Designing a helical minibinder against RimI

The starting design was an 88-residue helical minibinder that laid its first two helices against the ribosomal protein S18 acetylase RimI from Methanosarcinales.

Target sequence, possibly one domain of the protein: MEIREGLPDDLGRLIDFMELVDHEFVPPLSLRPGGIYDRVSGTLAKVDSNFLIGESNGRVVGAVGYRKNWNGTEEVMGEAYISFIAVHPGYRGQNIARLLDRALAKKLWSDWMTHVNVTTWSTNPGAYRMYQQLGYVVSKTLEDHRGPGVDTIYFRKSFK

Starting binder: GITQEDLEKLKSEIIDFMLDAFEEFIEKNKDEKKIKKFMKKLSKYFLKFAKLFIKAMKKVKKGENGEEVENLLKQIKELYKEAQKDLQ

Modelled complex:
Amino acid sequence: MEIREGLPDDLGRLIDFMELVDHEFVPPLSLRPGGIYDRVSGTLAKVDSNFLIGESNGRVVGAVGYRKNWNGTEEVMGEAYISFIAVHPGYRGQNIARLLDRALAKKLWSDWMTHVNVTTWSTNPGAYRMYQQLGYVVSKTLEDHRGPGVDTIYFRKSFK
Amino acid sequence: GITQEDLEKLKSEIIDFMLDAFEEFIEKNKDEKKIKKFMKKLSKYFLKFAKLFIKAMKKVKKGENGEEVENLLKQIKELYKEAQKDLQ
Repeated sequence: MEIREGLPDDLGRLIDFMELVDHEFVPPLSLRPGGIYDRVSGTLAKVDSNFLIGESNGRVVGAVGYRKNWNGTEEVMGEAYISFIAVHPGYRGQNIARLLDRALAKKLWSDWMTHVNVTTWSTNPGAYRMYQQLGYVVSKTLEDHRGPGVDTIYFRKSFK
Repeated sequence: GITQEDLEKLKSEIIDFMLDAFEEFIEKNKDEKKIKKFMKKLSKYFLKFAKLFIKAMKKVKKGENGEEVENLLKQIKELYKEAQKDLQ
């Protein structure tokens, strides 16, 4: 597997990949504002954002989307945010999420980012467990932020 | 003399070391309080390295890569030895 930065020509392949994993997200990416197209095209177009793409034999086997100097809610110099991370269902059990997170941490540290932030909903225990296993720790919880009984959980990692 | 490539190579090596140290720590320690404490220690080293590397790289880029850059490189290497002892 090779990991590389996304290019404008990756738009179609990243859309196809997000459609493949869409229902693993809570809520699904396709139901979020702007849908999958705007999410991918916006990430590829912004100066401080991109994807790292894991490829095997020309296939996207995993990807992580990020934005520098953004903590998930506001601009914060020196902090970054994970906007997307997923592994192709057929390639699980090969540590791809850890490899993507490691590659992202190295890139962000090389760009002098000090922190990486990510959020999930309390109704998504799979994402919660994944971030804990990657070494993220809960930094805050906004109770009922998404509705009664549905919290927004912020995870944070320093110097990855 | 000391080149931009020399500094980038050392920066990459030190970043890989700190990432390895963190990954090893979280494999052995699942206590969130201990992980936060280790992250704080990593943060201190990262900021110290960043200050030294930014200064050294700026001087090399300007063609000012004499005694001052050599001294900064010496400080980076000393800090690296300290981090290797402290983070393992």

Every structure and outcome here reflects a computed view of the interface, and none was measured in the laboratory.

Binder helix 1 ran along a target helix, with I15, M18 and L19 gathered around the target's W109. Its acidic D16, D20 and E23 formed salt bridges with target R102, and D16 also paired with K106. On helix 2, E32, K36 and M39 lay against the target strand at V137, S43 met the target's F159, and F46, A50, F53 and I54 covered target W112 in a loop. Each round mutated the best design so far, called the parent.

Round 1. As a variant of the parent, L19E was a weaker predicted binder. The leucine, on helix 1, had nestled among target R102, A105, K106 and W109, and with glutamate the binder could not be placed reliably. Despite the positive charges nearby, the site is probably too greasy for a carboxylate, which is costly to strip of water.

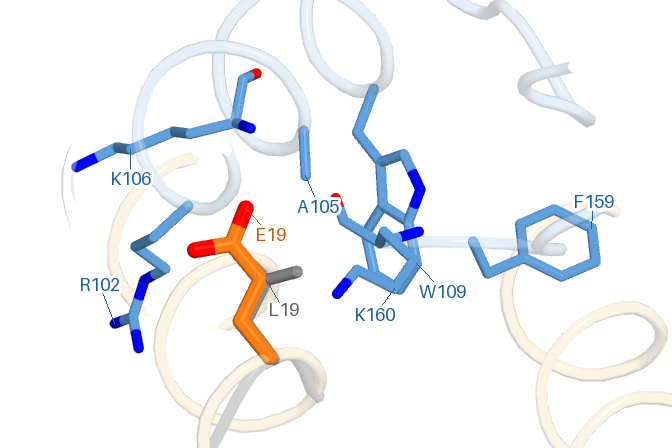
L19E overlaid on the parent's pose, with the old side chain gray, the new one orange and target residues, including R102, A105, K106 and W109, blue. Only one of the repeated predictions is pictured each time, with dashes for its possible hydrogen bonds; the text counts only contacts that most of the models share.

Round 2. Against the target, K11T, L42I and A50E made for a worse predicted binder. K11 on helix 1 had hydrogen-bonded to the backbone of target S110 and leaned on W112, which A50 also touched; L42 had no lasting contact. No dependable pose emerged. Shortening the lysine or putting a charge against the indole could each have been responsible.

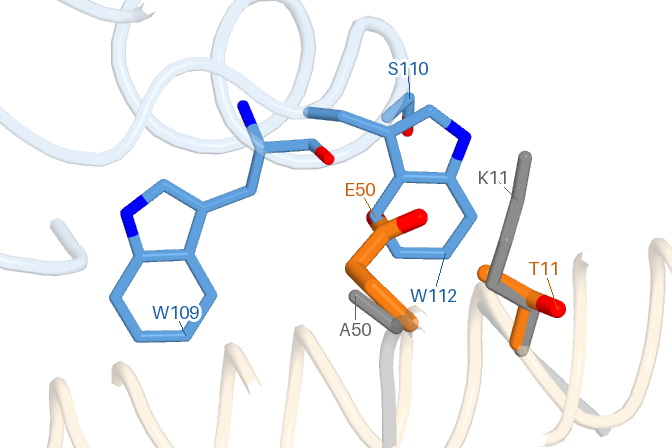
A50E and K11T overlaid on the parent's pose beside target W109, S110 and W112.

Round 3. The variant with I15L, K41I and S43E was predicted to bind less tightly than the parent. I15 had rested on target K106 and W109, and S43 on F159, while K41 had no regular partner. The new complex was too uncertain to read. Altered branching beside W109 and a larger, charged residue beside F159 were both plausible causes.

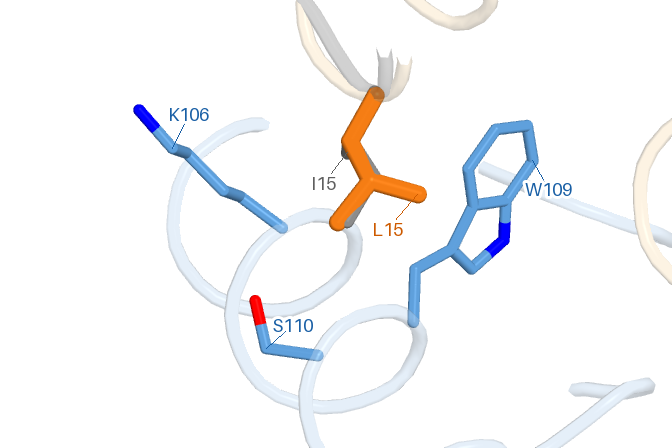
I15L overlaid on the parent's pose beside target K106, W109 and S110.

Round 4. Together, L19A, D20E and E32N hurt predicted binding. In the parent, these positions supplied the leucine's packing, a salt bridge to target R102, and contact with target V137 and V138. The variant found no convincing placement. Alanine probably left the leucine's site underfilled, although the other mutations may have contributed.

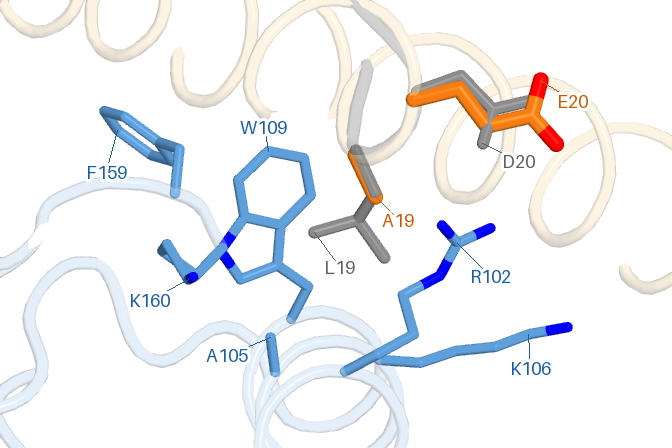
L19A and D20E overlaid on the parent's pose near target R102, A105, K106 and W109.

Round 5. With L19W, the binder was expected to bind less avidly. Where leucine had fitted between target R102, A105, K106 and W109, tryptophan gave no trustworthy arrangement. Taken with L19E, this suggested that hydrophobicity was not enough and that the site also limited size or shape.

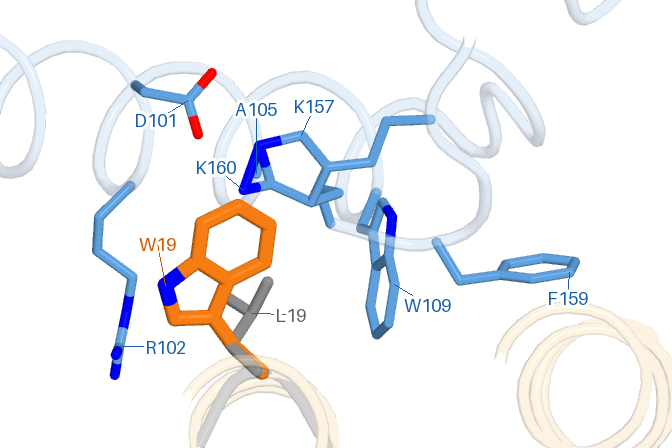
L19W overlaid on the parent's pose near target R102, A105, W109 and F159.

Round 6. The model suggested that F22V, E32L and M39A hindered recognition of the target. F22 had lain against target G135 and K157, E32 against V137, and M39 across V137, K157 and S158. The variant's position was unresolved. Trimming two large side chains may have hollowed out the packing over the target's strands, but no mutation was tested separately.

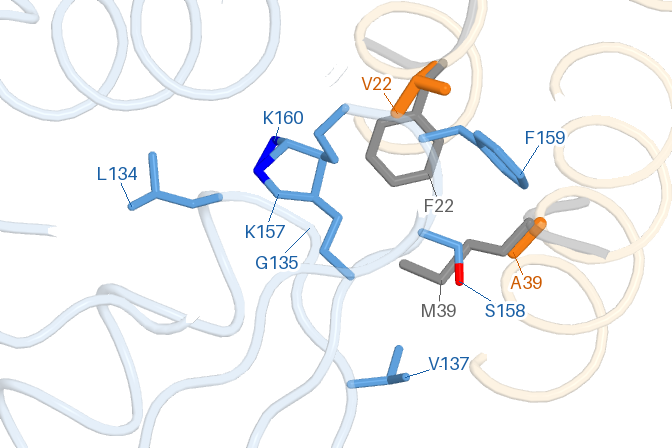
M39A and F22V overlaid on the parent's pose near target G135, V137, K157 and S158.

Round 7. Relative to the parent, K11M with L47V gave a weaker computed binder. Methionine could not reproduce the lysine side chain's hydrogen bond to target S110, whereas L47 on helix 2 had only grazed target F159. That made position 11 the likelier culprit, though there was no reliable structure to check.

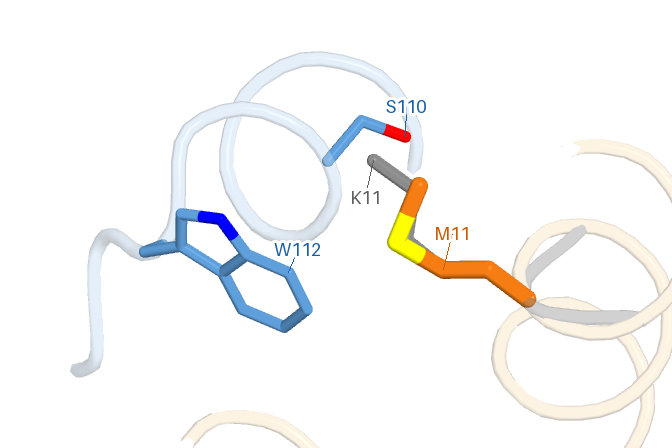
K11M overlaid on the parent's pose beside target S110 and W112.

Round 8. L42K and S43T made for a worse binder in the prediction. Of these helix 2 neighbours, only S43 had consistently touched the target, at F159, and the variant did not settle into a clear pose. Threonine's extra methyl may have crowded that spot, or losing the leucine may have disturbed the binder's own packing.

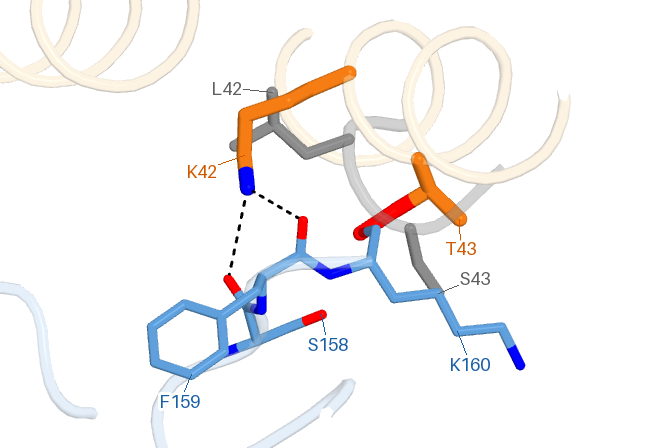
S43T and L42K near target S158, F159 and K160.

Round 9. Taken alone, E32Q was predicted to bind more tightly than the parent. Glutamine kept the packing against target V137 but lost the glutamate's hydrogen bond to the backbone of V138. The contacts therefore did not explain the gain, though a neutral amide may be easier to accommodate beside a valine. This variant became the parent.

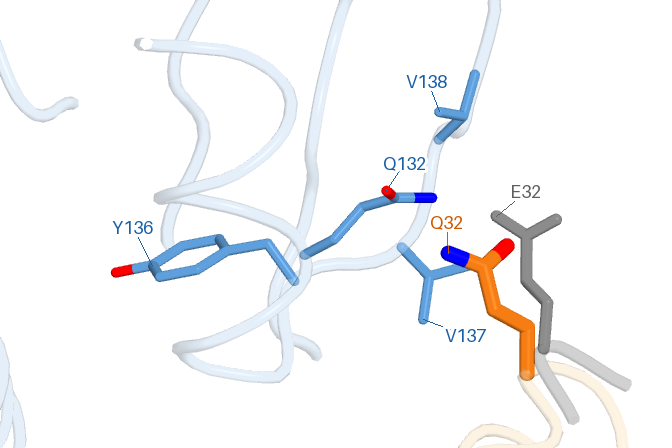
E32Q beside target Q132, Y136, V137 and V138.

Round 10. The combination of D16Q, K36V and S43Y badly hurt predicted binding. D16 had bridged target R102 and K106, and K36 had touched V137. In this parent, S43 also hydrogen-bonded to the backbone of target F159 and K160. No credible pose remained, perhaps because the mutations both removed a paired charge and pushed a large ring into a close approach.

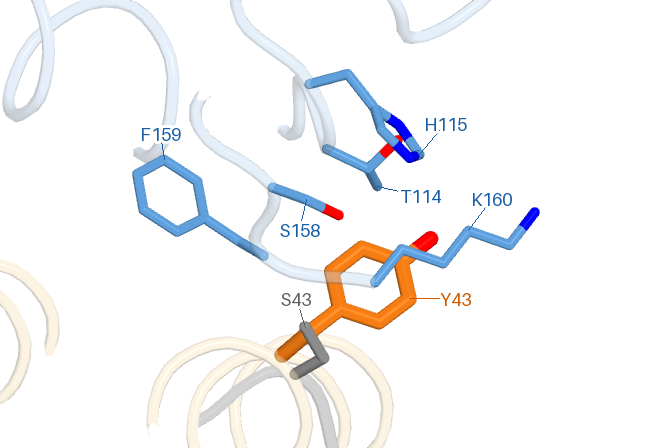
S43Y overlaid on the parent's pose near target T114, H115, F159 and K160.

Round 11. With S43G and F46H, the binder was expected to bind far more avidly. Glycine gave up the serine's hydrogen bonds and only brushed target F159 and K160. Histidine lost the phenylalanine's packing on F159, but stayed against target W109 and W112 and added a hydrogen bond to the W109 backbone. An imidazole offers both a flat face and polar nitrogens, which plausibly suited this site, and glycine may have eased crowding. Their shares could not be separated, and both were carried forward.

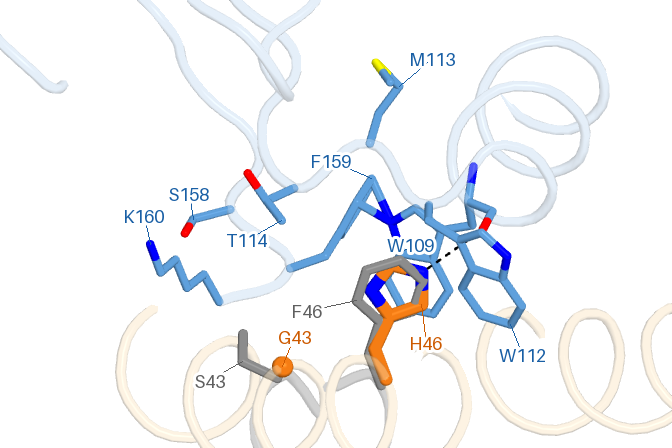
F46H and S43G among target W109, W112, F159 and K160.

Round 12. The model suggested that M18R, F53W and I54M impaired recognition. The binder adopted a different pose, in which R18 hydrogen-bonded to the backbone of target M77 in place of the methionine's packing on W109. W53 and M54 still met target W112, and M54 also reached D111. Losing a hydrophobic partner for W109 may have outweighed the new contacts.

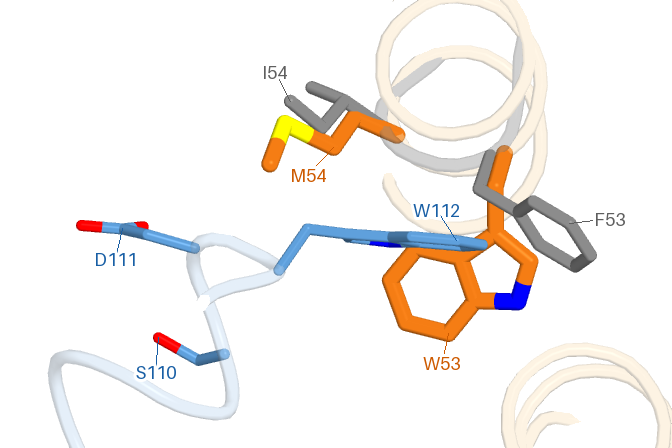
I54M and F53W near target S110, D111 and W112, with the parent overlaid on the variant's pose.

Round 13. As a variant of the parent, Q32M with I35F was a much weaker predicted binder. Both original residues, early in helix 2, had rested on target V137, and the variant could not be positioned with any certainty. More hydrophobic bulk seemed unwelcome over this strand, although either mutation could have done the damage.

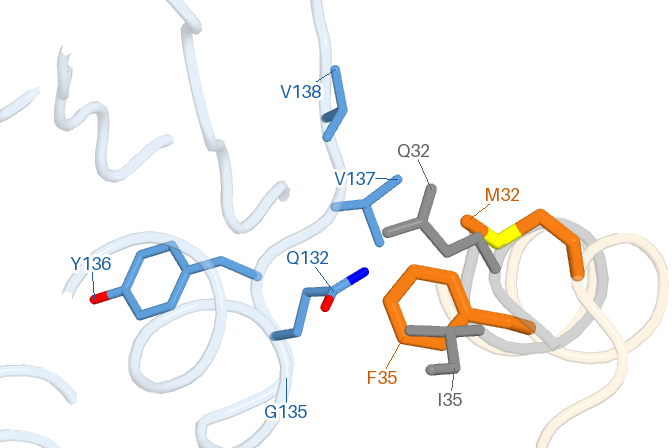
I35F and Q32M overlaid on the parent's pose near target G135, Y136, V137 and V138.

Round 14. L19F and F53W made for a far worse modelled binder. F19 kept target A105, K106 and W109 but lost R102, while W53 stayed on W112. The binder shifted, gaining a salt bridge from K11 to target D111 and packing from I15 to W112 and from M39 to K160. In exchange, its S12 and I15 let go of target K106, and D16 lost its salt bridge to R102. The larger ring may have levered helix 1 out of place, in keeping with L19W, but F53W could not be cleared.

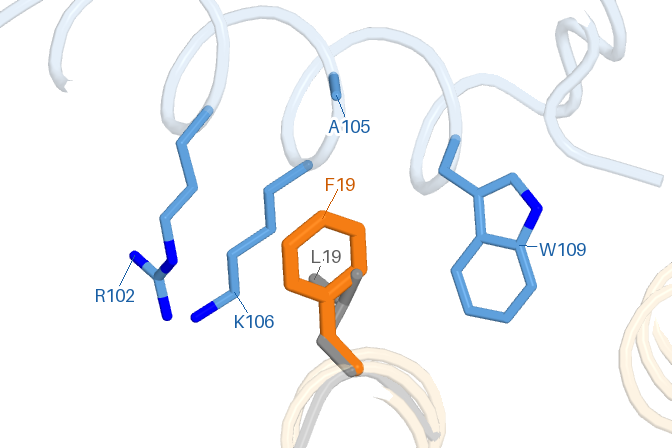
L19F among target R102, A105, K106 and W109, with the parent overlaid on the variant's pose.

Round 15. The variant with I15A, M39Q and K81E was predicted to bind more tightly than the parent. A15 still touched target K106 and W109. Q39 gave up the methionine's packing on target K157 and only skimmed G135, S158 and K160, while position 81 on helix 3 had no persistent contact before or after. Elsewhere, binder I14 and F49 gained contact with W109 as L19 lost it, and K36 left target V137. The smaller alanine may have let the helices close differently around W109, though its effect was not isolated. All three mutations were kept.

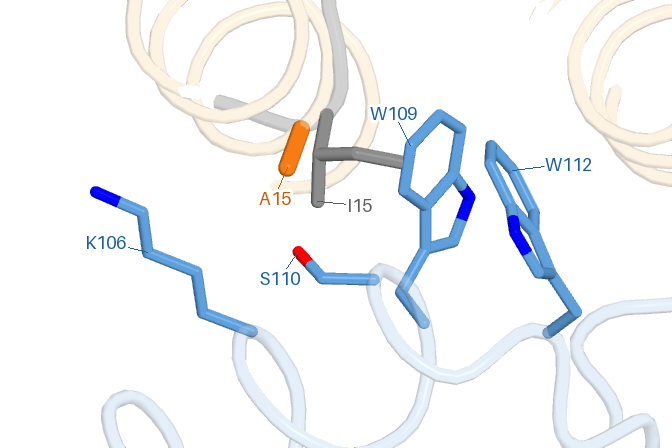
I15A beside target K106, W109, S110 and W112.

The best design overall came from round 15 and carried I15A, E32Q, M39Q, S43G, F46H and K81E. It was predicted to bind far better than the start, with a confidently modelled interface.

Final binder: GITQEDLEKLKSEIADFMLDAFEEFIEKNKDQKKIKKFQKKLGKYHLKFAKLFIKAMKKVKKGENGEEVENLLKQIKELYEEAQKDLQ

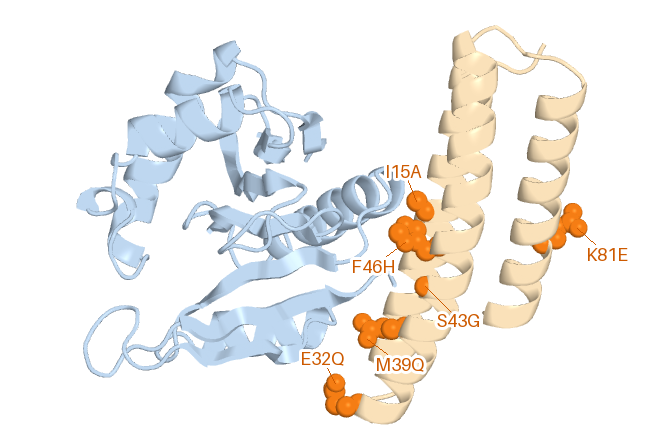
The whole final complex, with the target pale blue, the binder pale orange and side chains that differ from the start as orange spheres.

Taken together, the predictions favored a binder that wrapped the target's W109 and W112 and answered its R102 and K106 with acids. Binder I14, A15, M18 and F49 gave W109 a nonpolar surround, and F49, A50, F53 and I54 did the same for W112. H46 touched both rings and, in the final design, hydrogen-bonded to the backbone of target W109 and F159. On helix 1, D16, D20 and E23 supplied the salt bridges, K11 and S12 added hydrogen bonds, and a medium-sized aliphatic leucine suited position 19. Glutamine was preferred to glutamate at 32, although it was not among the final contacts. Small residues at 15 and 43 and histidine at 46 were favored only as parts of combinations.

The clearest things to avoid, by these predictions, were an acid or a bulky ring at binder position 19. Grouped mutations argued more tentatively against shrinking that leucine, replacing K11, neutralizing D16, enlarging positions 43 or 53, placing charges at 18 or 50, and adding hydrophobic bulk over the target's V137.